# Single-residue changes in a nanobody against inosine-5'-monophosphate dehydrogenase

Target, inosine-5'-monophosphate dehydrogenase from Eubacteriales (possibly a single domain): MKIRDIMHYEVVMLNPEDTVKKALDLMNEKKINGAPVVDKYRKLQGIVVKADIYRFLIEEGHYDTYPISNIMTKSVVTADIDEDIVDAAQKIIENNIEAIPILEDKKVVGLLSMENIIEHFIELNKRR

Starting nanobody (VHH, 115 residues): EVQLVESGGGLVQTGDSLRLSCAASGSGVSLKFAAWFRQAPGKQRELVARVQDDVPPLYADFAKVRFTISRDTAKQTVYLQMSSLRPEDTAVYYCAVDQNYKRYWGQGTQVTVSS

Modelled complex:
């Protein structure tokens, strides 16, 4: 089973110049815990998760007006949309991360999370 | 909440064409992230085709030449045009829409291709 068969295609993407406030507000509005950061060609620049935003904001002198490029993770584990879902799950576990950006022809087209994978297996067990 | 209803399935012969339709309804329905899936007996559900904003449509290898996904946002409908059908295309075909980070499924429409 490939990532393309289970991933959700709606993805919130951020730009490196977006503020921490914009990122957090958008994540709260969309009820998501992270988003890929991309340039205007959908090429991956990094990933931001809520936990990183909160760790950033609790330190003295850090404000939600800062650009997310200051806090984003730049060395990002990714997967291709045609990769096997078990291999993607293994990447998530082995790298101690919650989600990985999904690429199609070197462009970000989605984000695959542990929650998406779990939801898939729950749905599979409910089908008869 | 989004509701999806597929139609256009049926029994056809090898080489025939079919057009599947997926009518979407509900408040604020968007077809920016829509797809067709299929499930043959004893097999896992697999992607047939996807439309997504700002990228080209994605097709499974078996669909690239023979199938075309399209959408009509005015009618809130997603289409799958299938041509040169083969017995291997026999499956239940499902429409899916991603909206507000939830996936919505139709009930499916049966396509049966005989020799």
């Amino acid at each position: 089973m490939k990532i393309r068969d289970i991933m959700h295609y709606e993805v919130v993407m951020l730009n490196p110049e977006d503020t921490v406030k914009k990122a957090l507000d958008l994540m709260n509005e969309k009820k998501i815990n992270g988003a890929p950061v991309v340039d205007k060609y959908r090429k991956l620049q990094g990933i931001v998760v809520k936990a990183d935003i909160y760790r950033f904001l609790i330190e003295e002198g850090h404000y939600d007006t800062y650009p997310i490029s200051n806090i984003m993770t730049k060395s990002v584990v990714t997967a291709d949309i045609d990769e096997d879902i078990v291999d993607a799950a293994q990447k998530i576990i082995e790298n101690n991360i919650e989600a990985i950006p999904i690429l199609e022809d070197k462009k970000v087209v989605g984000l695959l999370s542990m929650e998406n994978i779990i939801e898939h297996f729950i749905e599979l067990n409910k089908r008869r | 909440e989004v509701q999806l209803v597929e139609s256009g399935g049926g029994l056809v012969q090898t080489g025939d064409s079919l057009r599947l339709s997926c009518a979407a309804s509900g408040s604020g329905v968007s077809l920016k992230f829509a797809a067709w899936f299929r499930q043959a007996p004893g097999k896992q559900r697999e992607l047939v085709a996807r439309v997504q904003d700002d990228v080209p449509p994605l097709y499974a290898d078996f669909a690239k030449v023979r199938f075309t996904i399209s959408r009509d946002t005015a009618k809130q409908t997603v289409y799958l045009q299938m041509s040169s059908l083969r017995p291997e295309d026999t499956a239940v075909y499902y429409c899916a829409v991603d909206q507000n980070y939830k996936r919505y499924w139709g009930q499916g429409t049966q396509v049966t291709v005989s020799s």

The site comprised the target's N-terminal stretch from Met1 to Val12, together with Lys30, Ile32, Arg42 and Ile81, strand residues Glu104, Lys107 and Val109, and part of a helix from Glu123 to Arg127. Numbering is sequential along each chain and follows no antibody scheme. All structures and binding outcomes were computed, and none was measured. Each round made one change to the current lead, initially the starting nanobody.

## CDR2 and CDR3 at the target's Tyr9 and Glu10

Round 1 introduced p.Gln52Asn in CDR2, and computed binding stayed about level. Gln52 had hydrogen-bonded to the backbone of target Tyr9 and Val109 and rested against Tyr9. The shorter Asn only grazed Tyr9, suggesting that those bonds were dispensable here. Gln52 was retained.

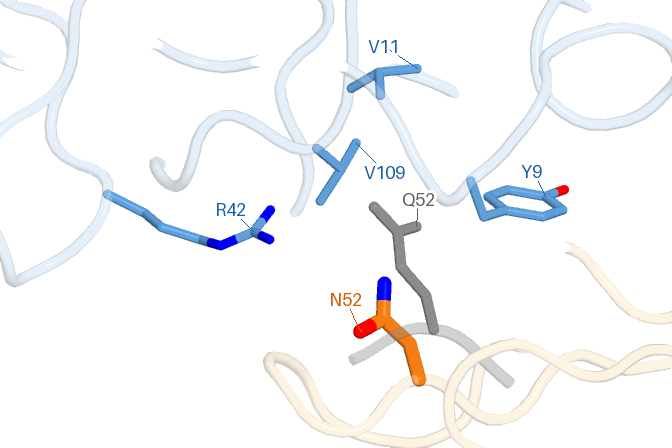
The p.Gln52Asn change, with the old side chain in gray, the new in orange, and target Tyr9, Val11, Arg42 and Val109 in blue. In every panel, a dashed line is a polar contact in that particular model; the text follows the consensus of the predictions, so the two can differ.

In round 2, p.Asn100Phe in CDR3 ranked about the same as the current lead. Both residues hydrogen-bonded to target Glu10 through their own backbone, which probably made the side chain unimportant. Asn100 stayed.

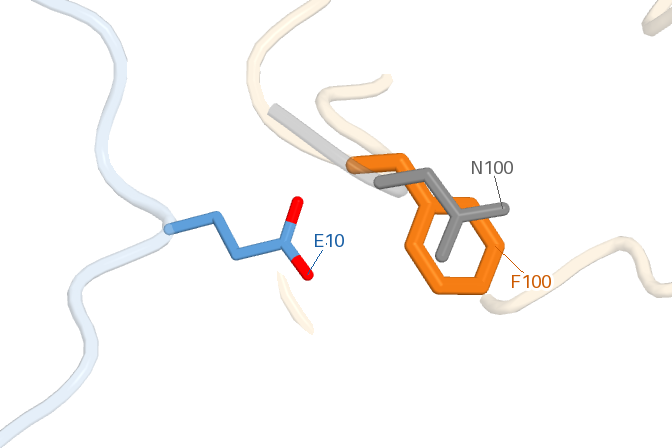
The p.Asn100Phe change beside target Glu10.

## CDR2 at the target's Arg4, Arg42 and Glu104

With p.Leu58Phe in round 3, the modelled interaction got much weaker. Binder Leu58 had lain against target Arg4 and Glu104, whose side chains offer nonpolar stems beneath their charged tips. The variant could not be placed reliably on the target, so poor accommodation of the ring was only an inference. Leu58 was kept.

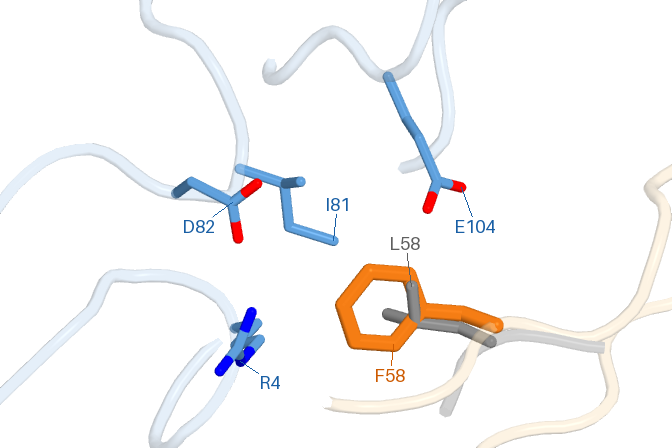
The p.Leu58Phe change with target Arg4, Ile81, Asp82 and Glu104.

Round 4 tested p.Arg50Lys, which left computed binding essentially unchanged. Like binder Arg50, Lys leaned on target Tyr9 and formed a salt bridge with Glu104. Another long, positive side chain apparently sufficed in this background, but Arg50 remained.

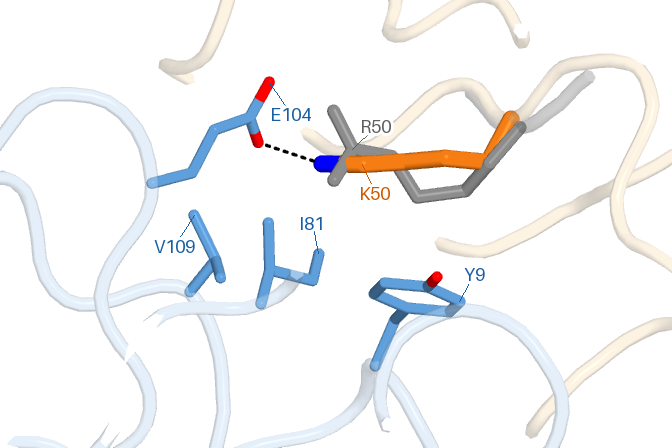
The p.Arg50Lys change with target Tyr9, Ile81, Glu104 and Val109.

The round 5 variant, p.Asp54Gly, was expected to be a stronger binder and became the current lead. Binder Asp54 had formed a salt bridge with target Arg42, whereas Gly made only slight contact with it. The contacts did not explain the gain. An exposed salt bridge can contribute little, and glycine may have let the loop adopt a more favorable conformation.

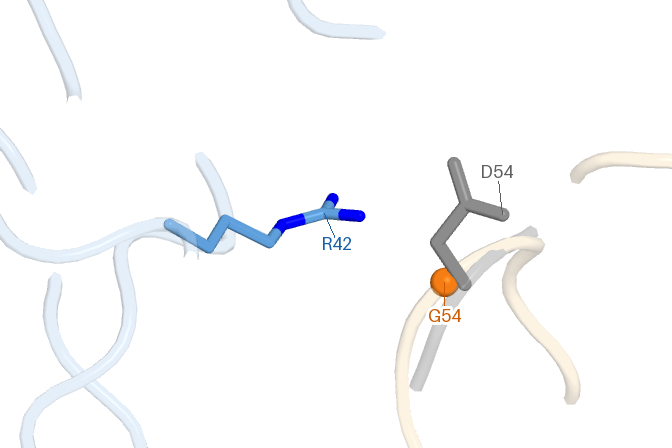
The p.Asp54Gly change beside target Arg42.

In round 6, p.Leu58Ile ranked far worse and was dropped. No dependable model of the complex emerged to compare with leucine's fit against target Arg4 and Glu104. Ile matches Leu in size but branches nearer the backbone, so this result and that for Phe suggested a need for a particular shape beyond hydrophobicity.

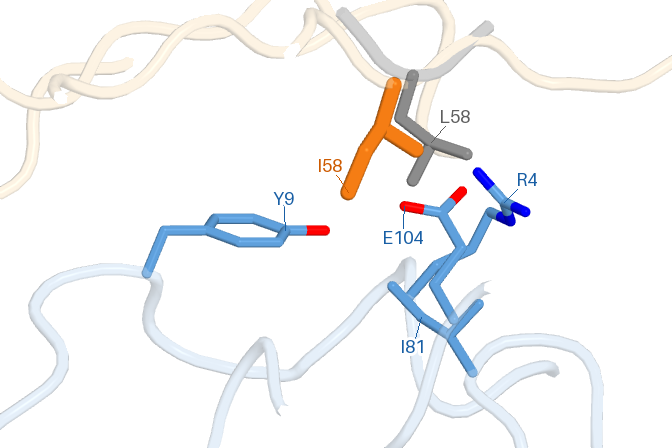
The p.Leu58Ile change with target Arg4, Tyr9, Ile81 and Glu104.

Computed binding fell sharply with p.Arg50Gln in round 7. The variant's position on the target was uncertain, but a neutral amide could not have reproduced the salt bridge from binder Arg50 to target Glu104, a plausible contributor to the loss. The change was discarded.

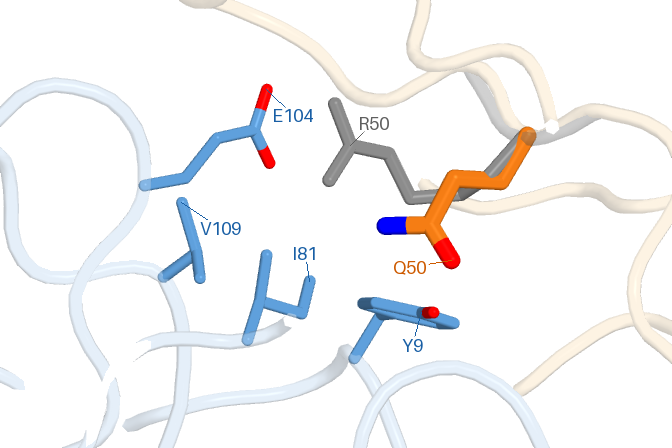
The p.Arg50Gln variant laid onto the earlier design's pose, with target Tyr9, Ile81, Glu104 and Val109.

## CDR3 at the target's Met7 and His8

Round 8 brought p.Arg103Lys, and the modelled interaction was about as strong as before. Lys preserved the hydrogen bond from binder Arg103 to the backbone of target Met7 but gave up the contact with His8, which therefore seemed the lesser of the two. Arg103 was retained.

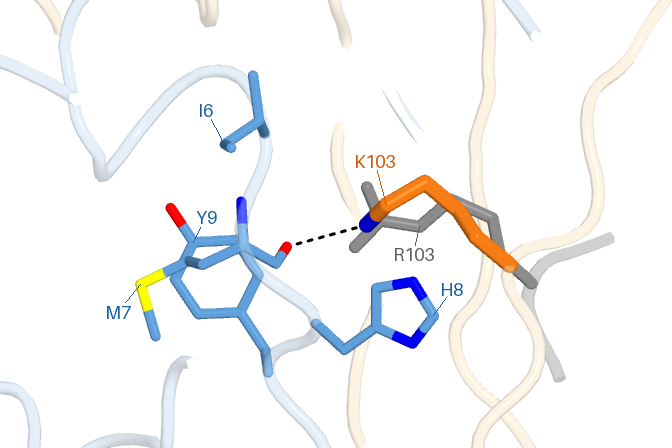
The p.Arg103Lys change with target Ile6, Met7, His8 and Tyr9.

The p.Arg103Val variant of round 9 was expected to be a much weaker binder. Val touched target Met7 and His8, but its side chain could not donate the hydrogen bond. New contacts from binder Ala35 and Phe37 to Met7, and from binder Leu58 to target Ile81, did not compensate. Taken with round 8, this pointed to a need for a long hydrogen-bond donor, and Arg103 stayed.

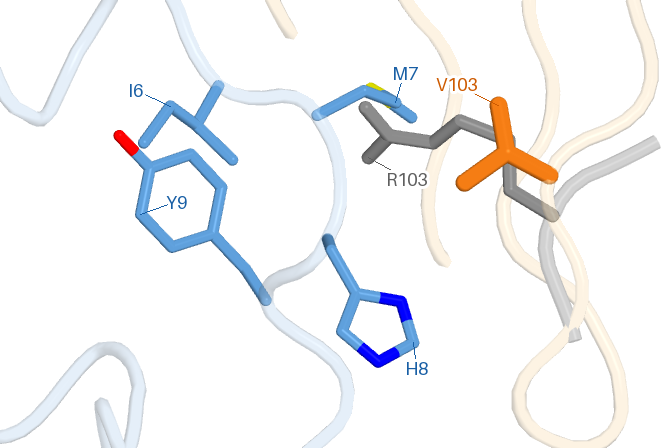
The p.Arg103Val change with target Ile6, Met7, His8 and Tyr9.

## CDR2 between the target's Tyr9 and Glu104

In round 10, p.Arg50Thr made the modelled interaction far weaker and was set aside. No trustworthy binding arrangement was obtained. Short and uncharged, Thr presumably could not span target Tyr9 and Glu104 as Arg had.

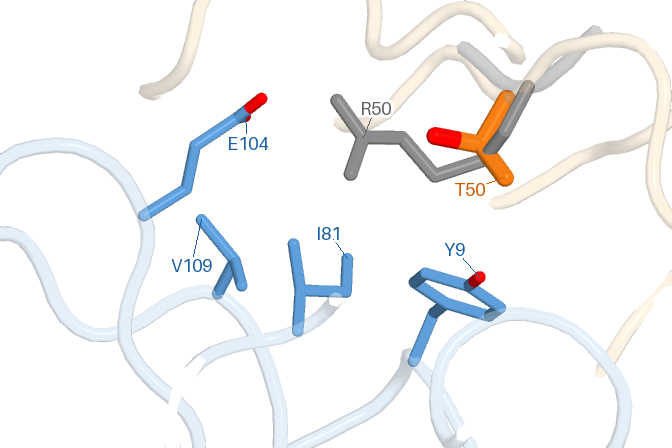
The p.Arg50Thr change with target Tyr9, Ile81, Glu104 and Val109.

Round 11 repeated p.Arg50Lys, now alongside Gly54, and it ranked far worse. The contacts with target Tyr9 and Glu104 could not be confirmed because the predicted complex was unreliable. The only sequence difference from round 4 was at binder position 54, so tolerance of Lys may have depended on the surrounding loop. Positive charge alone was evidently no guarantee, and Arg50 remained.

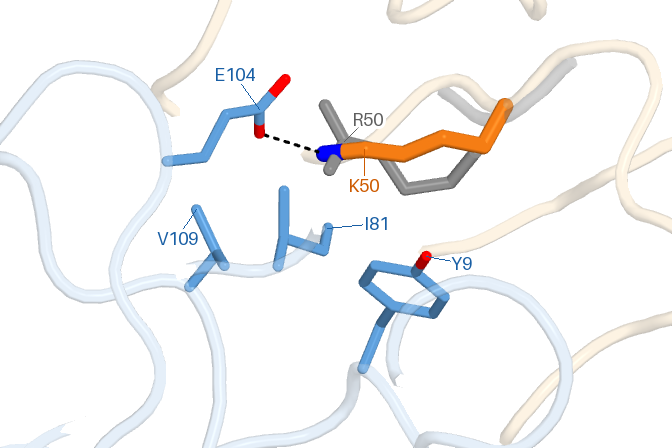
The p.Arg50Lys change in the Gly54 background, with target Tyr9, Ile81, Glu104 and Val109.

## CDR3 and CDR1 around the target's Glu10

Computed binding went up with p.Tyr101Leu in round 12, and this CDR3 change was carried forward. Leu kept tyrosine's backbone hydrogen bond to target Glu10 and its contacts with Glu10, Val12 and Lys30, losing only Ile32. Binder Leu47 also reached target Tyr9, and binder Asp98 gained a hydrogen bond to the Glu10 backbone. The smaller side chain may have let its neighbors settle closer.

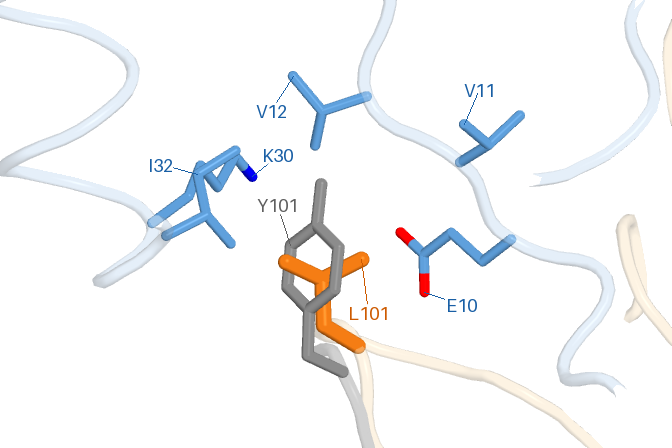
The p.Tyr101Leu change with target Glu10, Val11, Val12, Lys30 and Ile32.

Round 13 introduced p.Phe33Thr in CDR1, which strengthened the modelled interaction and joined the current lead. Thr, like Phe, lay against target Tyr9 and Glu10, while binder Asp98 exchanged its hydrogen bond to the Glu10 backbone for close contact with that residue. So small a shift did not clearly explain the gain, although a compact polar group may better suit the space beside a glutamate.

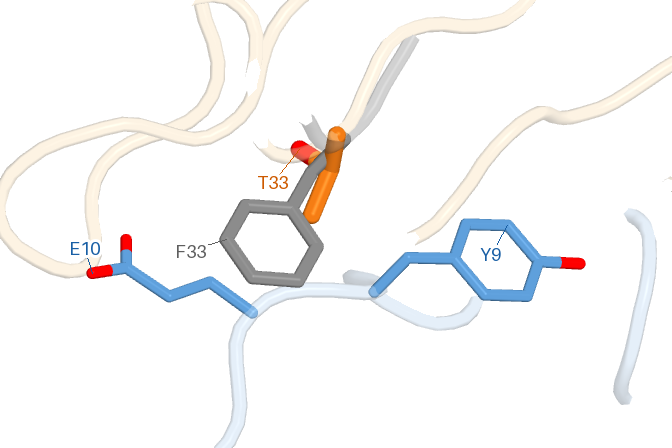
The p.Phe33Thr change with target Tyr9 and Glu10.

In round 14, p.Thr33Ile ranked worse and was not kept. Ile touched the same two target residues, but binder Leu47 and Gln52 no longer rested against Tyr9, and Gln52 lost its bond to the Val109 backbone. Binder Leu101 picked up a contact with target Lys30. As with Phe, a larger nonpolar side chain seemed less suitable than Thr.

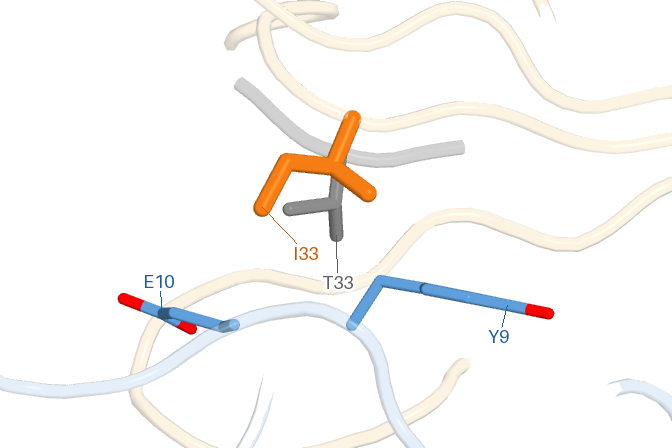
The p.Thr33Ile change with target Tyr9 and Glu10.

## CDR2 and CDR3 at the target's Glu104 and Val12

With p.Arg50Ser in round 15, computed binding went down steeply. Ser still touched target Tyr9 but lacked the salt bridge to Glu104. Nearby, binder Gln52 and Val55 lost their close fit against target Val109, and Gln52 gained a hydrogen bond to target Arg42. Arg50, which was retained, thus appeared both to pair with Glu104 and to help position CDR2.

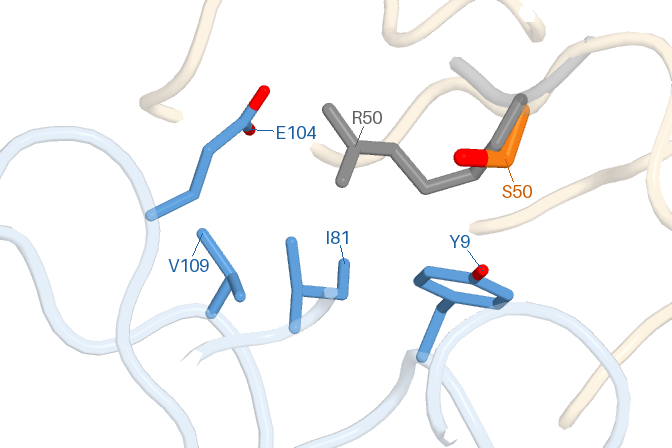
The p.Arg50Ser change with target Tyr9, Ile81, Glu104 and Val109.

The round 16 reversion, p.Leu101Tyr, was expected to be a weaker binder. Tyr added a contact with target Ile32 and a hydrogen bond to the Val12 backbone, yet binder Thr33, Asp98 and Gln99 each lost an interaction with Glu10. As in round 12, the ring's extra reach seemed to come at its neighbors' expense. Leu101 stayed.

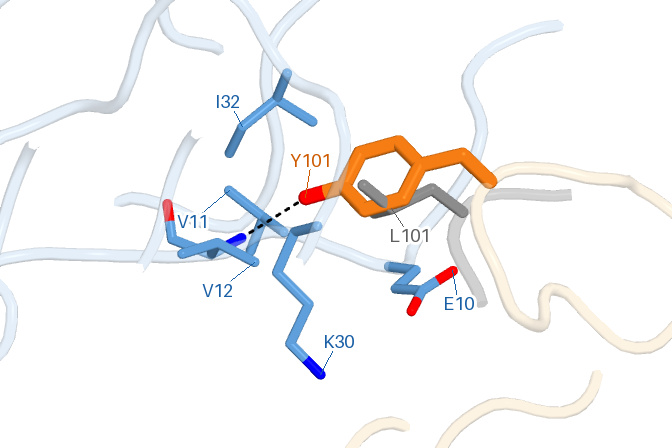
The p.Leu101Tyr change with target Glu10, Val11, Val12, Lys30 and Ile32.

## The interface as a whole

The best design was that of round 13, p.Phe33Thr/p.Asp54Gly/p.Tyr101Leu. It ranked far better than the starting nanobody, and its interface was predicted with confidence.

Final sequence: EVQLVESGGGLVQTGDSLRLSCAASGSGVSLKTAAWFRQAPGKQRELVARVQDGVPPLYADFAKVRFTISRDTAKQTVYLQMSSLRPEDTAVYYCAVDQNLKRYWGQGTQVTVSS

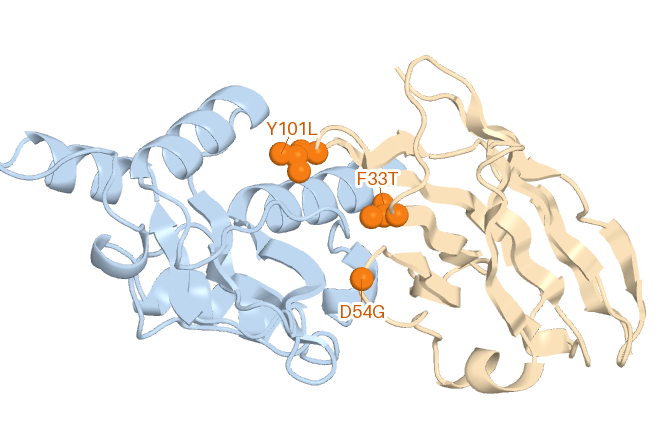
The final complex, with the target in pale blue, the binder in pale orange and side chains differing from the start as orange spheres.

The predictions favored three anchors on the binder: Arg50 spanning target Tyr9 and Glu104, Leu58 against target Arg4 and Glu104, and a long donor at position 103, Arg or Lys, bonding to the target Met7 backbone. Around target Glu10, they favored a small polar Thr33 and an aliphatic Leu101, supported by hydrogen bonds from the CDR3 backbone. Near target Arg42, Gly54 was preferred to a salt-bridging Asp. Positions 52 and 100 each tolerated the one alternative tried.

The predictions disfavored neutral residues at binder position 50, and even Lys there alongside Gly54, as well as Phe or Ile at 58, Val at 103, larger nonpolar residues at 33 and Tyr at 101. Overall, they favored preserving the anchors and keeping side chains modest in size around target Glu10.